# Side-chain changes in a nanobody against a Megamonas tetratricopeptide repeat protein

The surface covered by the nanobody lay across helices of a tetratricopeptide repeat-containing protein from Megamonas, where leucines and a phenylalanine sat among charged and polar side chains. The target sequence may represent a single domain of that protein. Every structure and outcome described here reflects a computational prediction of the interface, and none was measured in a laboratory.

Target sequence: MFSFLKNLFGTNNNENSDNENIKKTIDTESLEKEFIQLKEQLSTSNDNNIIEILNKLGEVCTNLNKIDDAISYYEQSLKKQPTLGKASTDLLKLYNIKRKEASLAKDDNLIQFYLEKIDNLMKLNKETMKKSITY

Starting nanobody (VHH): DVQLVESGGGLVQAGGSLRLSCAASGFILGWYDMYWGRQAPGKGREWVSGIIVYTGSLYYADSVKGRFTISRDNAKNTLYLQMNNLKPEDTALYYCARERNVFYEEYYWGQGTQVTVSS

Here is the predicted structure of the unmutated complex.
């Protein structure tokens, strides 16, 4: 059900690339090794680098097409340190991937679930923007 | 419209058991982190137990470990708290909660069900 849409990675603006080249070649073995290492680092970390580890886990899981894992790691990261940067934009893309899959499946409950997730992220982004304003 | 309705509370003697239920409507319970909390008379709210959906992990406060068991029945959209070996200090209003916003400590709360444990 959640996998109606295959591989939504690799969007680019390069007109000279054929559309199949939008999908980048992924060294899955290297990514899986990195995932294991990051998970070990996460279990022993309690300091300032935990945000970096979570964001990297989000990226690695995205590239491994483990979308639910990626969402969880980005949510944990933004809960600890809200930002308007890459973690926030990546998470929004992942929520929209899941919402689009739910729409194609005509699963109204799942559509509402991810719409709620998107609304929660937008609330976080609005509050984060307000804190970044200076006189 | 998110609603949480607790039931199963009552008066019980120390050492007894109760099973609390939390009927959920307006959302699919199995998709959200769910919690049991309690508030004793004249005290603040405390978390008792929880289910983290993504990992399947269960949380228990130290004061209830080994005595309380959280569970759910997704077909009935219902959360449970089995409470065994009840003690007078377990006397409280028990309520279930659903995480409202993962980025904040915001929750949808039930109205609660009273548990009174006599010595």
């Amino acid at each position: 059900m959640f996998s109606f849409l295959k591989n939504l990675f690799g969007t680019n603006n390069n007109e000279n690339s054929d559309n199949e080249n939008i999908k980048k070649t992924i060294d899955t073995e290297s990514l899986e090794k990195e995932f294991i290492q990051l998970k070990e680092q996460l279990s022993t970390s309690n300091d300032n680098n935990i945000i970096e580890i979570l964001n990297k886990l989000g990226e690695v899981c995205t590239n491994l097409n483990k979308i639910d894992d990626a969402i969880s790691y980005y949510e944990q990261s933004l809960k600890k340190q809200p930002t308007l940067g890459k973690a926030s934009t990546d998470l929004l893309k992942l929520y929209n991937i899941k919402r689009k899959e739910a729409s194609l499946a005509k699963d109204d409950n799942l559509i509402q679930f991810y719409l709620e997730k998107i609304d929660n992220l937008m609330k976080l982004n609005k509050e984060t923007m307000k804190k970044s304003i200076t006189y | 419209d998110v609603q949480l309705v607790e039931s199963g509370g009552g008066l019980v003697q120390a050492g007894g058991s109760l099973r609390l239920s939390c009927a959920a409507s307006g959302f699919i319970l199995g998709w959200y982190d769910m919690y049991w909390g309690r508030q004793a008379p004249g005290k603040g709210r405390e978390w008792v137990s929880g289910i983290i959906v993504y990992t399947g992990s269960l949380y228990y406060a130290d004061s209830v470990k080994g005595r309380f068991t959280i569970s759910r029945d997704n077909a009935k959209n219902t959360l449970y708290l089995q409470m065994n070996n009840l003690k007078p200090e377990d006397t409280a209003l028990y309520y279930c909660a659903r995480e409202r916003n993962v980025f904040y400590e915001e929750y949808y709360w039930g109205q609660g069900t009273q548990v009174t444990v006599s010595s």

Residues are numbered sequentially along each chain, without an antibody numbering scheme. In the starting model, the binder's CDR1 loop rested near target Asn109 and Phe113, CDR2 approached target Asp69 and Ser72, and CDR3 reached from target Glu75 to Leu124. Each design was made from the best one so far, called the working design, and compared with it.

## F103Y and Y104V

The first design changed two neighbours in CDR3. Binder Phe103 had lain against target Glu75, Leu78, Leu91, Asn120, Leu121 and Leu124, and binder Tyr104 against target Lys123 and Leu124. The design ranked far worse, and the starting sequence was kept. No reliable placement of the nanobody emerged. A hydroxyl may have been costly to bury among leucines, or valine too short to replace a ring, but the two effects could not be separated.

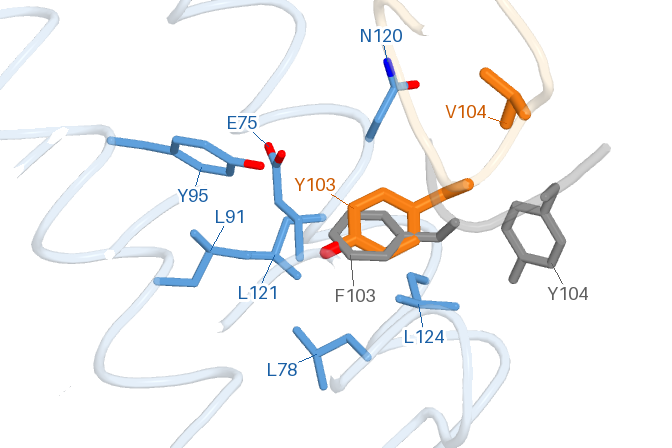
F103Y and Y104V, with old side chains in gray, new ones in orange and target residues, including Leu78, Leu91 and Leu124, in blue. These views use one predicted model apiece and draw its polar contacts as dashes; some don't hold up in repeat predictions, and the text doesn't count them.

## Y54R and E105D

In CDR2, Tyr54 had touched target Asp69 and Ser72 and hydrogen-bonded to the aspartate, while Glu105 in CDR3 had no steady partner. Substituting arginine and aspartate, respectively, was predicted to improve binding, and both changes entered the working design. Arg54 lay against target Ser72 and hydrogen-bonded to it, and Asp105 formed a salt bridge with target Lys79. The gain could have come from the shorter acid meeting the lysine, from a positive charge near an acidic patch, or from both.

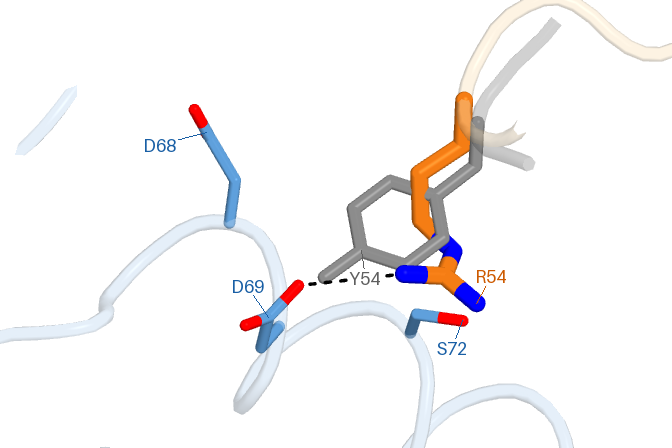
Y54R beside target Asp68, Asp69 and Ser72.

## N101E

Asn101 of CDR3, which rested on target Asn120, was changed to glutamate. This alone was expected to reduce affinity sharply, and it was not retained. The modelled complex was too uncertain to supply contacts. A longer, negative side chain may have fitted poorly so near target Glu116.

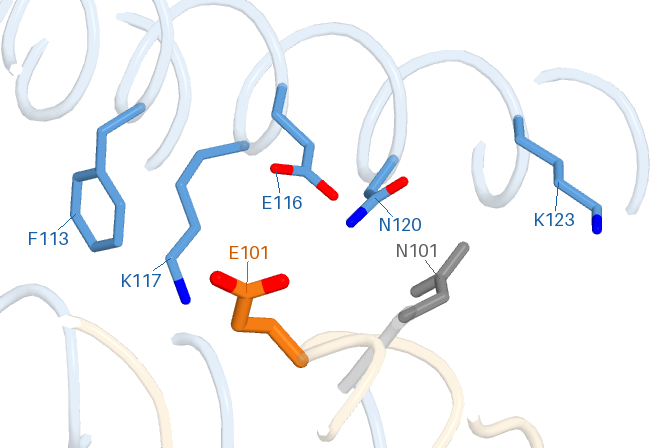
N101E overlaid on the working design's pose, near target Glu116, Lys117 and Asn120.

## V102T and Y104H

Binder Val102, in contact with target Glu75, became threonine, and binder Tyr104, on target Lys123 and Leu124, became histidine. The pair ranked far below the working design and was dropped. With no dependable arrangement to inspect, the cause remained open, although both changes reduced the nonpolar surface flanking binder Phe103.

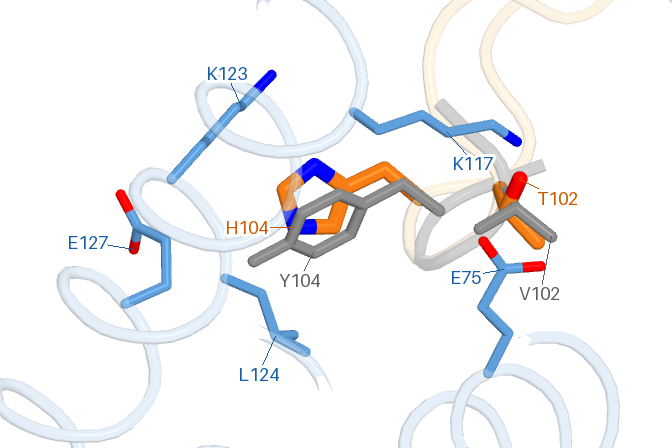
V102T and Y104H superimposed on the earlier pose, with target Glu75, Lys123 and Leu124.

## F103M and D105E

Methionine replaced binder Phe103 among the target leucines, and binder Asp105, the partner of target Lys79, returned to glutamate. Binding was predicted to be severely impaired, so neither change was kept. The nanobody could not be placed with confidence. Because the starting design had carried Glu105 and still formed an interface, loss of the flat, rigid ring seemed the likelier cause.

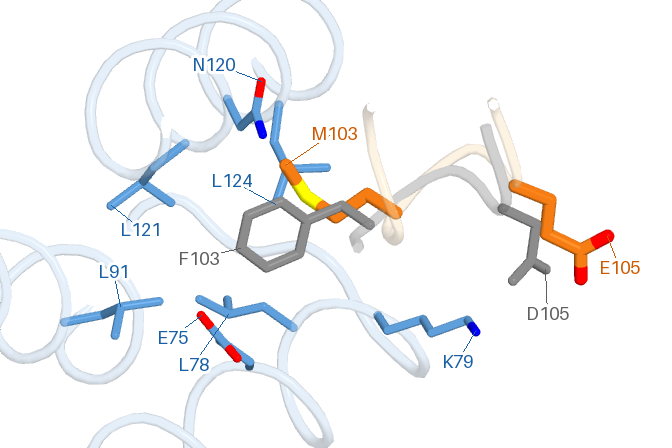
F103M and D105E laid onto the working design's pose, among target Leu78, Lys79, Leu91 and Leu121.

## N101Q and Y104D

This design lengthened binder Asn101, next to target Asn120, to glutamine and put aspartate in place of binder Tyr104, which covered target Lys123 and Leu124. It ranked far worse and was set aside, having yielded no trustworthy geometry. Aspartate would be a poor cover for leucine, though the longer amide might also have crowded the loop.

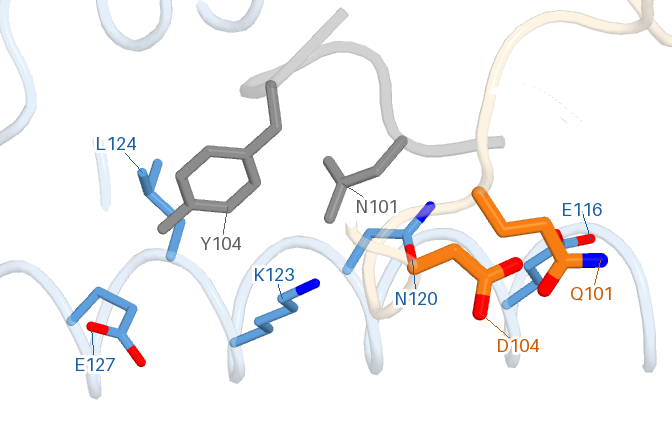
N101Q and Y104D overlaid on the earlier pose, beside target Asn120, Lys123 and Leu124.

## R98N and F103W

Arg98 of CDR3 had formed a salt bridge with target Glu116, and binder Phe103 had occupied the leucine-lined site. Changing them to asparagine and tryptophan was expected to reduce affinity greatly, and the working design stood. The binding mode was unresolved. Either the missing charge pair or an oversized ring could have been responsible.

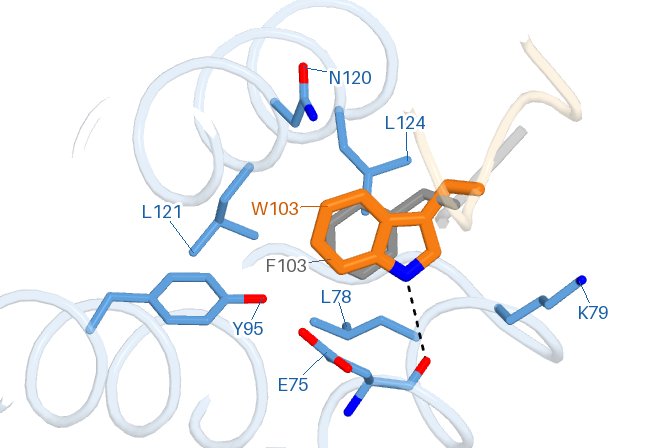
F103W with target Leu78, Tyr95, Leu121 and Leu124.

## F103P and D105S

Proline took the place of binder Phe103 against the target leucines, and serine that of binder Asp105 opposite target Lys79. The result ranked far worse and was discarded. No clear docking was obtained, plausibly because proline restricts the backbone and lacks the reach of a phenyl group, while serine cannot form a salt bridge.

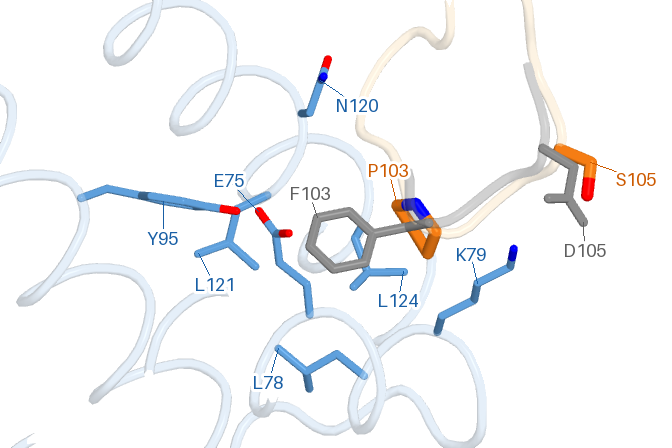
F103P and D105S superimposed on the working design's pose, near target Leu78, Lys79 and Leu124.

## W31L

In CDR1, Trp31 had lain across target Asn109, Leu110 and Phe113. Leucine at this position was expected to enhance affinity, and it joined Arg54 and Asp105 in the working design. Leu31 touched the same target residues, so the contacts did not explain the gain. A smaller hydrophobic side chain may simply have settled more easily on this patch.

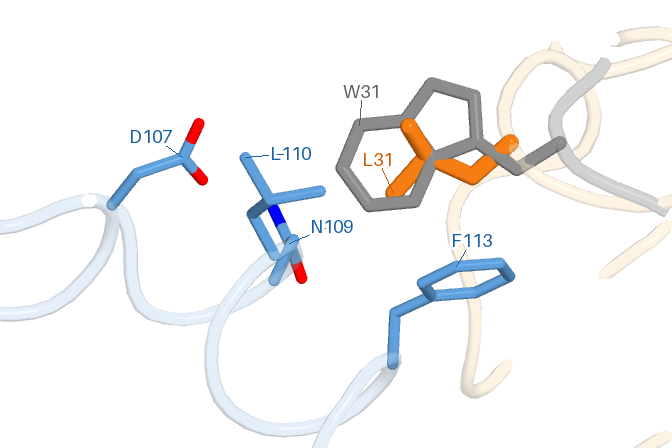
W31L against target Asn109, Leu110 and Phe113.

## F103R and E106Y

Binder Phe103, whose contacts by now included target Lys79, became arginine, and binder Glu106, paired with target Lys123, became tyrosine. Together they were predicted to impair binding heavily and were not adopted. The interface could not be modelled reliably. Placing a charge among leucines and removing a salt bridge were both plausible costs.

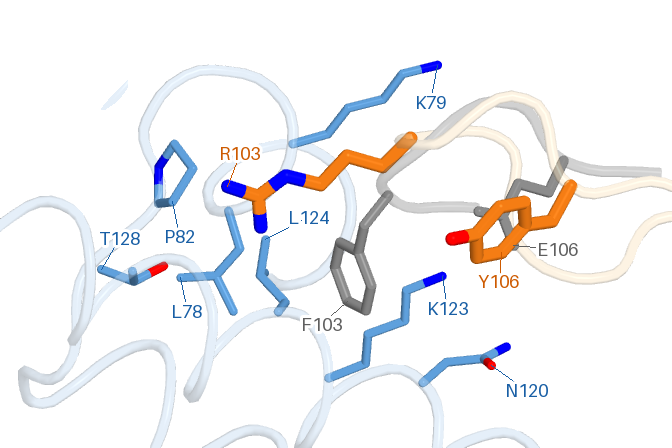
F103R and E106Y laid onto the earlier pose, with target Leu78, Lys79, Lys123 and Leu124.

## I28A and R54E

Ile28 of CDR1, which touched target Asn109, was shortened to alanine, and binder Arg54 became glutamate. In the working design, that arginine contacted target Asp68, formed a salt bridge with Asp69 and hydrogen-bonded to Ser72. The new design ranked far worse and was not carried forward. The nanobody shifted, with Ala28 still on target Asn109 and Glu54 close to target Asp69. Repulsion between these two acids was a likely contributor.

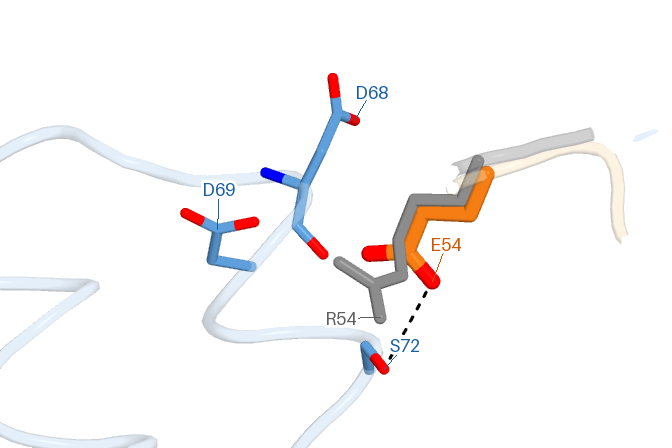
R54E near target Asp68, Asp69 and Ser72.

## R98N and Y104W

Asparagine replaced binder Arg98, the partner of target Glu116, while tryptophan replaced binder Tyr104 on target Lys123 and Leu124. A large reduction in affinity was expected, which left the working design as it was. Trp104 kept both contacts, but Asn98 found no lasting partner and the nanobody moved. Binder Arg100 took up a salt bridge with target Glu116, whereas binder Glu106 lost its bridge to target Lys123. This rearrangement suggested that Arg98 helped hold CDR3 in register, although the larger ring could also have displaced the loop.

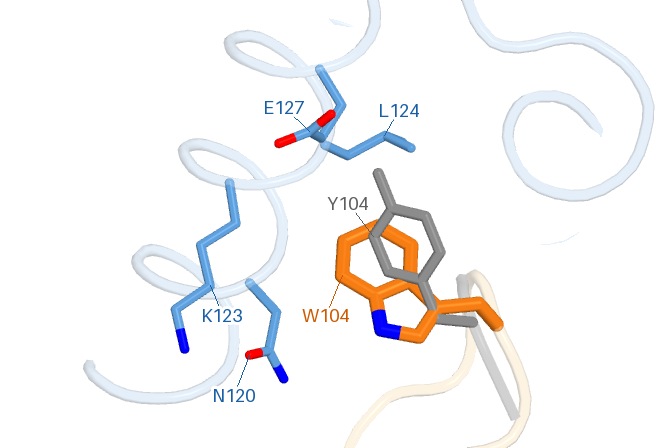
Y104W beside target Asn120, Lys123, Leu124 and Glu127.

## Y32N and Y104Q

Two binder tyrosines were exchanged for amides. Tyr32 in CDR1 had leaned on target Phe113 and hydrogen-bonded to target Glu116, and Tyr104 had covered target Lys123 and Leu124. The design ranked far worse, so both tyrosines stayed. Asn32 only grazed target Phe113, Gln104 scarcely reached target Leu124, and binder Arg54 lost its hydrogen bond to target Ser72. The amides probably lacked the broad packing surface of the rings.

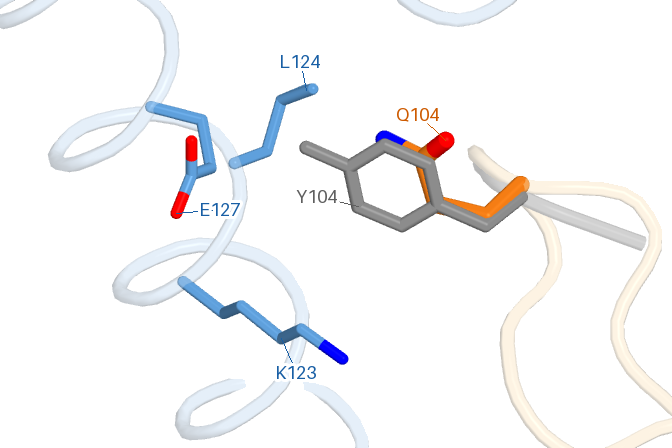
Y104Q with target Lys123, Leu124 and Glu127.

## I28A and R54S

Binder Ile28, on target Asn109, again became alanine, while serine replaced binder Arg54 beside target Asp68, Asp69 and Ser72. This combination was predicted to improve binding and became the working design. Ala28 retained its contact, Ser54 had no consistent one, and binder Gly26 gained a backbone hydrogen bond to target Gln112.

The design differed from the earlier I28A variant only at position 54, where serine was therefore much preferred to glutamate. The gain over the previous working design could not be assigned to either change. A smaller residue at 28 may have let CDR1 approach more closely, or releasing CDR2 may have allowed the same adjustment.

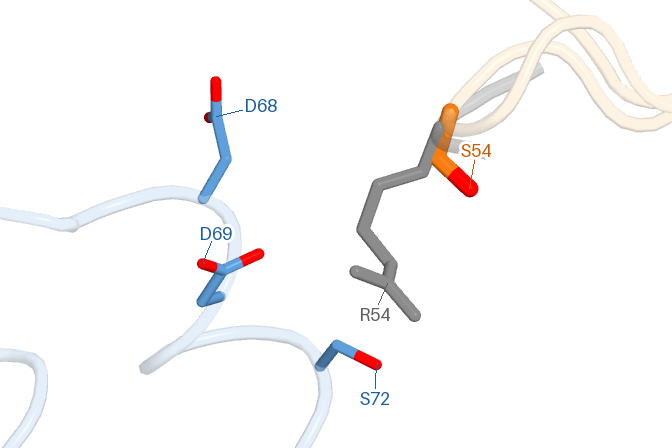
R54S alongside target Asp68, Asp69 and Ser72.

## V102R and F103H

In CDR3, Val102 on target Glu75 became arginine, and Phe103 among the target leucines became histidine. The changes were expected to reduce affinity substantially and were rejected. Arginine might in principle have paired with the glutamate, but no convincing complex was obtained. The smaller, more polar histidine ring may have suited the leucines poorly.

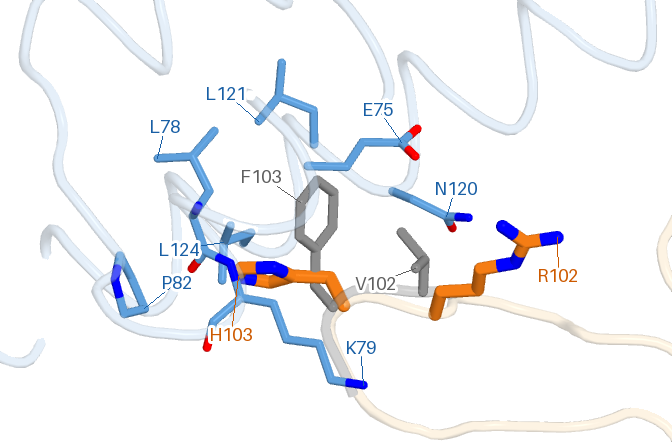
V102R and F103H overlaid on the working design's pose, with target Glu75, Leu78 and Leu121.

## R100L and V102Q

Binder Arg100 had made a backbone hydrogen bond to target Asn120, and binder Val102 had touched target Glu75. With leucine and glutamine in their places, the design ranked far worse and went no further. Its position on the target was uncertain. Since a backbone bond needs no particular side chain, the loss may have reflected altered loop shape or charge, or the removal of valine's compact packing.

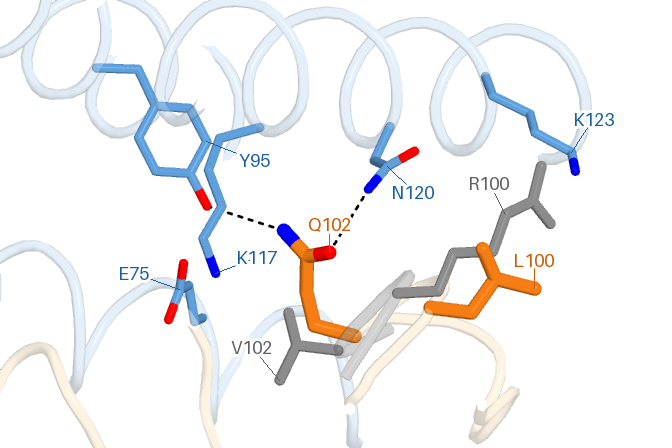
R100L and V102Q near target Glu75, Lys117 and Asn120.

## F103R

Arginine was introduced alone at binder Phe103, which had contacted target Glu75, Lys79, Asn120 and the leucine cluster. The change was predicted to impair binding severely, and phenylalanine remained. No well-defined complex resulted, showing that F103R could disrupt the modelled interface without E106Y. A charged group was presumably unfavourable among leucines and next to a lysine.

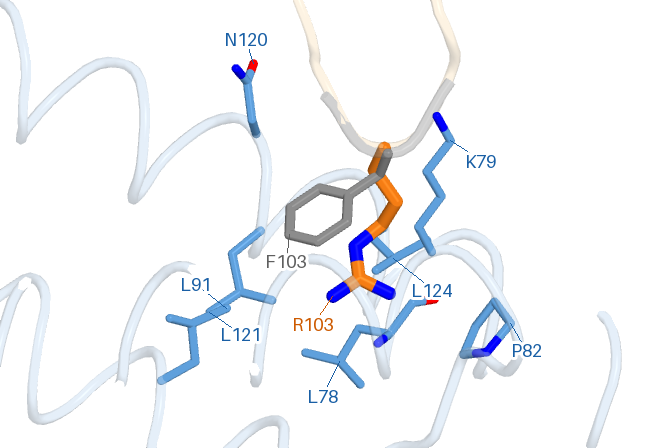
F103R superimposed on the earlier pose, among target Leu78, Lys79, Leu91 and Leu121.

## L31N

Binder Leu31, lying on target Asn109, Leu110 and Phe113, was changed to asparagine, which is similar in size but polar. The design ranked worse, and leucine was retained. Asn31 kept only the contact with target Phe113, suggesting that this patch favoured a nonpolar partner.

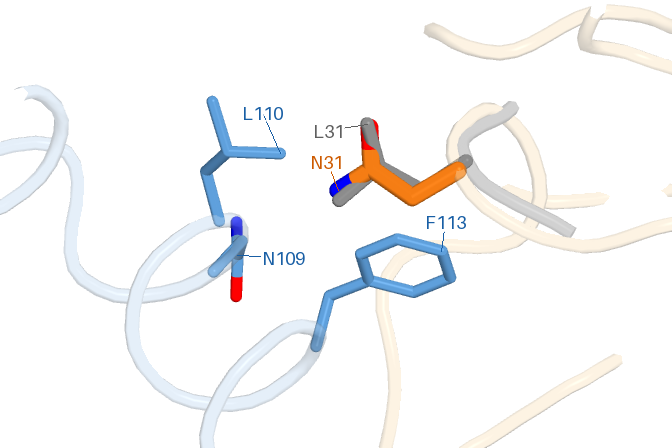
L31N next to target Asn109, Leu110 and Phe113.

## I28A, W31L, Y54S and E105D together

The best design overall carried these four changes relative to the start. It ranked far better than the starting nanobody, and its interface was predicted with confidence.

Final sequence: DVQLVESGGGLVQAGGSLRLSCAASGFALGLYDMYWGRQAPGKGREWVSGIIVSTGSLYYADSVKGRFTISRDNAKNTLYLQMNNLKPEDTALYYCARERNVFYDEYYWGQGTQVTVSS

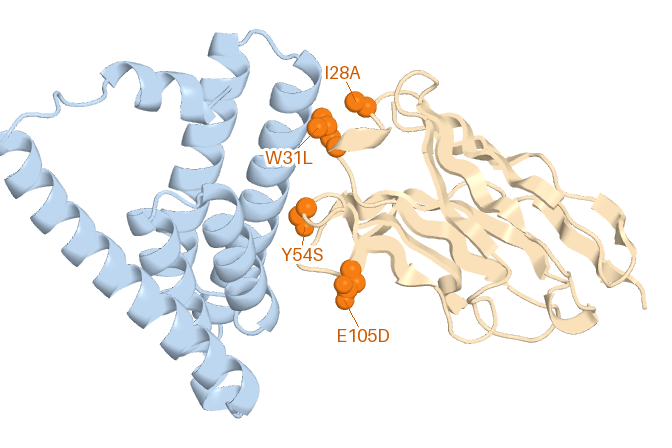
The whole final complex, with the target in pale blue, the binder in pale orange and side chains that differ from the start as orange spheres.

The predictions favoured an interface centred on binder Phe103, an uncharged aromatic ring set against target Leu78, Leu91, Leu121 and Leu124. Every design that replaced it ranked far worse, although only arginine was tested alone. Around it, the better designs kept a small neutral amide at binder position 101, a compact valine at 102 and tyrosine at 104, with the evidence for the last two coming from paired changes. Polar contacts framed this core: binder Arg98 paired with target Glu116, binder Asp105 with target Lys79, and binder Arg100 made a backbone hydrogen bond to target Asn120.

In CDR1, the predictions preferred leucine at 31 to tryptophan or asparagine, alongside Tyr32 on target Phe113 and Glu116, and alanine sufficed at 28. Binder position 54 needed no steady contact. The choices they disfavoured most clearly were glutamate at 54 beside target Asp69, glutamate at 101, arginine at 103, and polar replacements for the side chains covering the target's leucines and Phe113.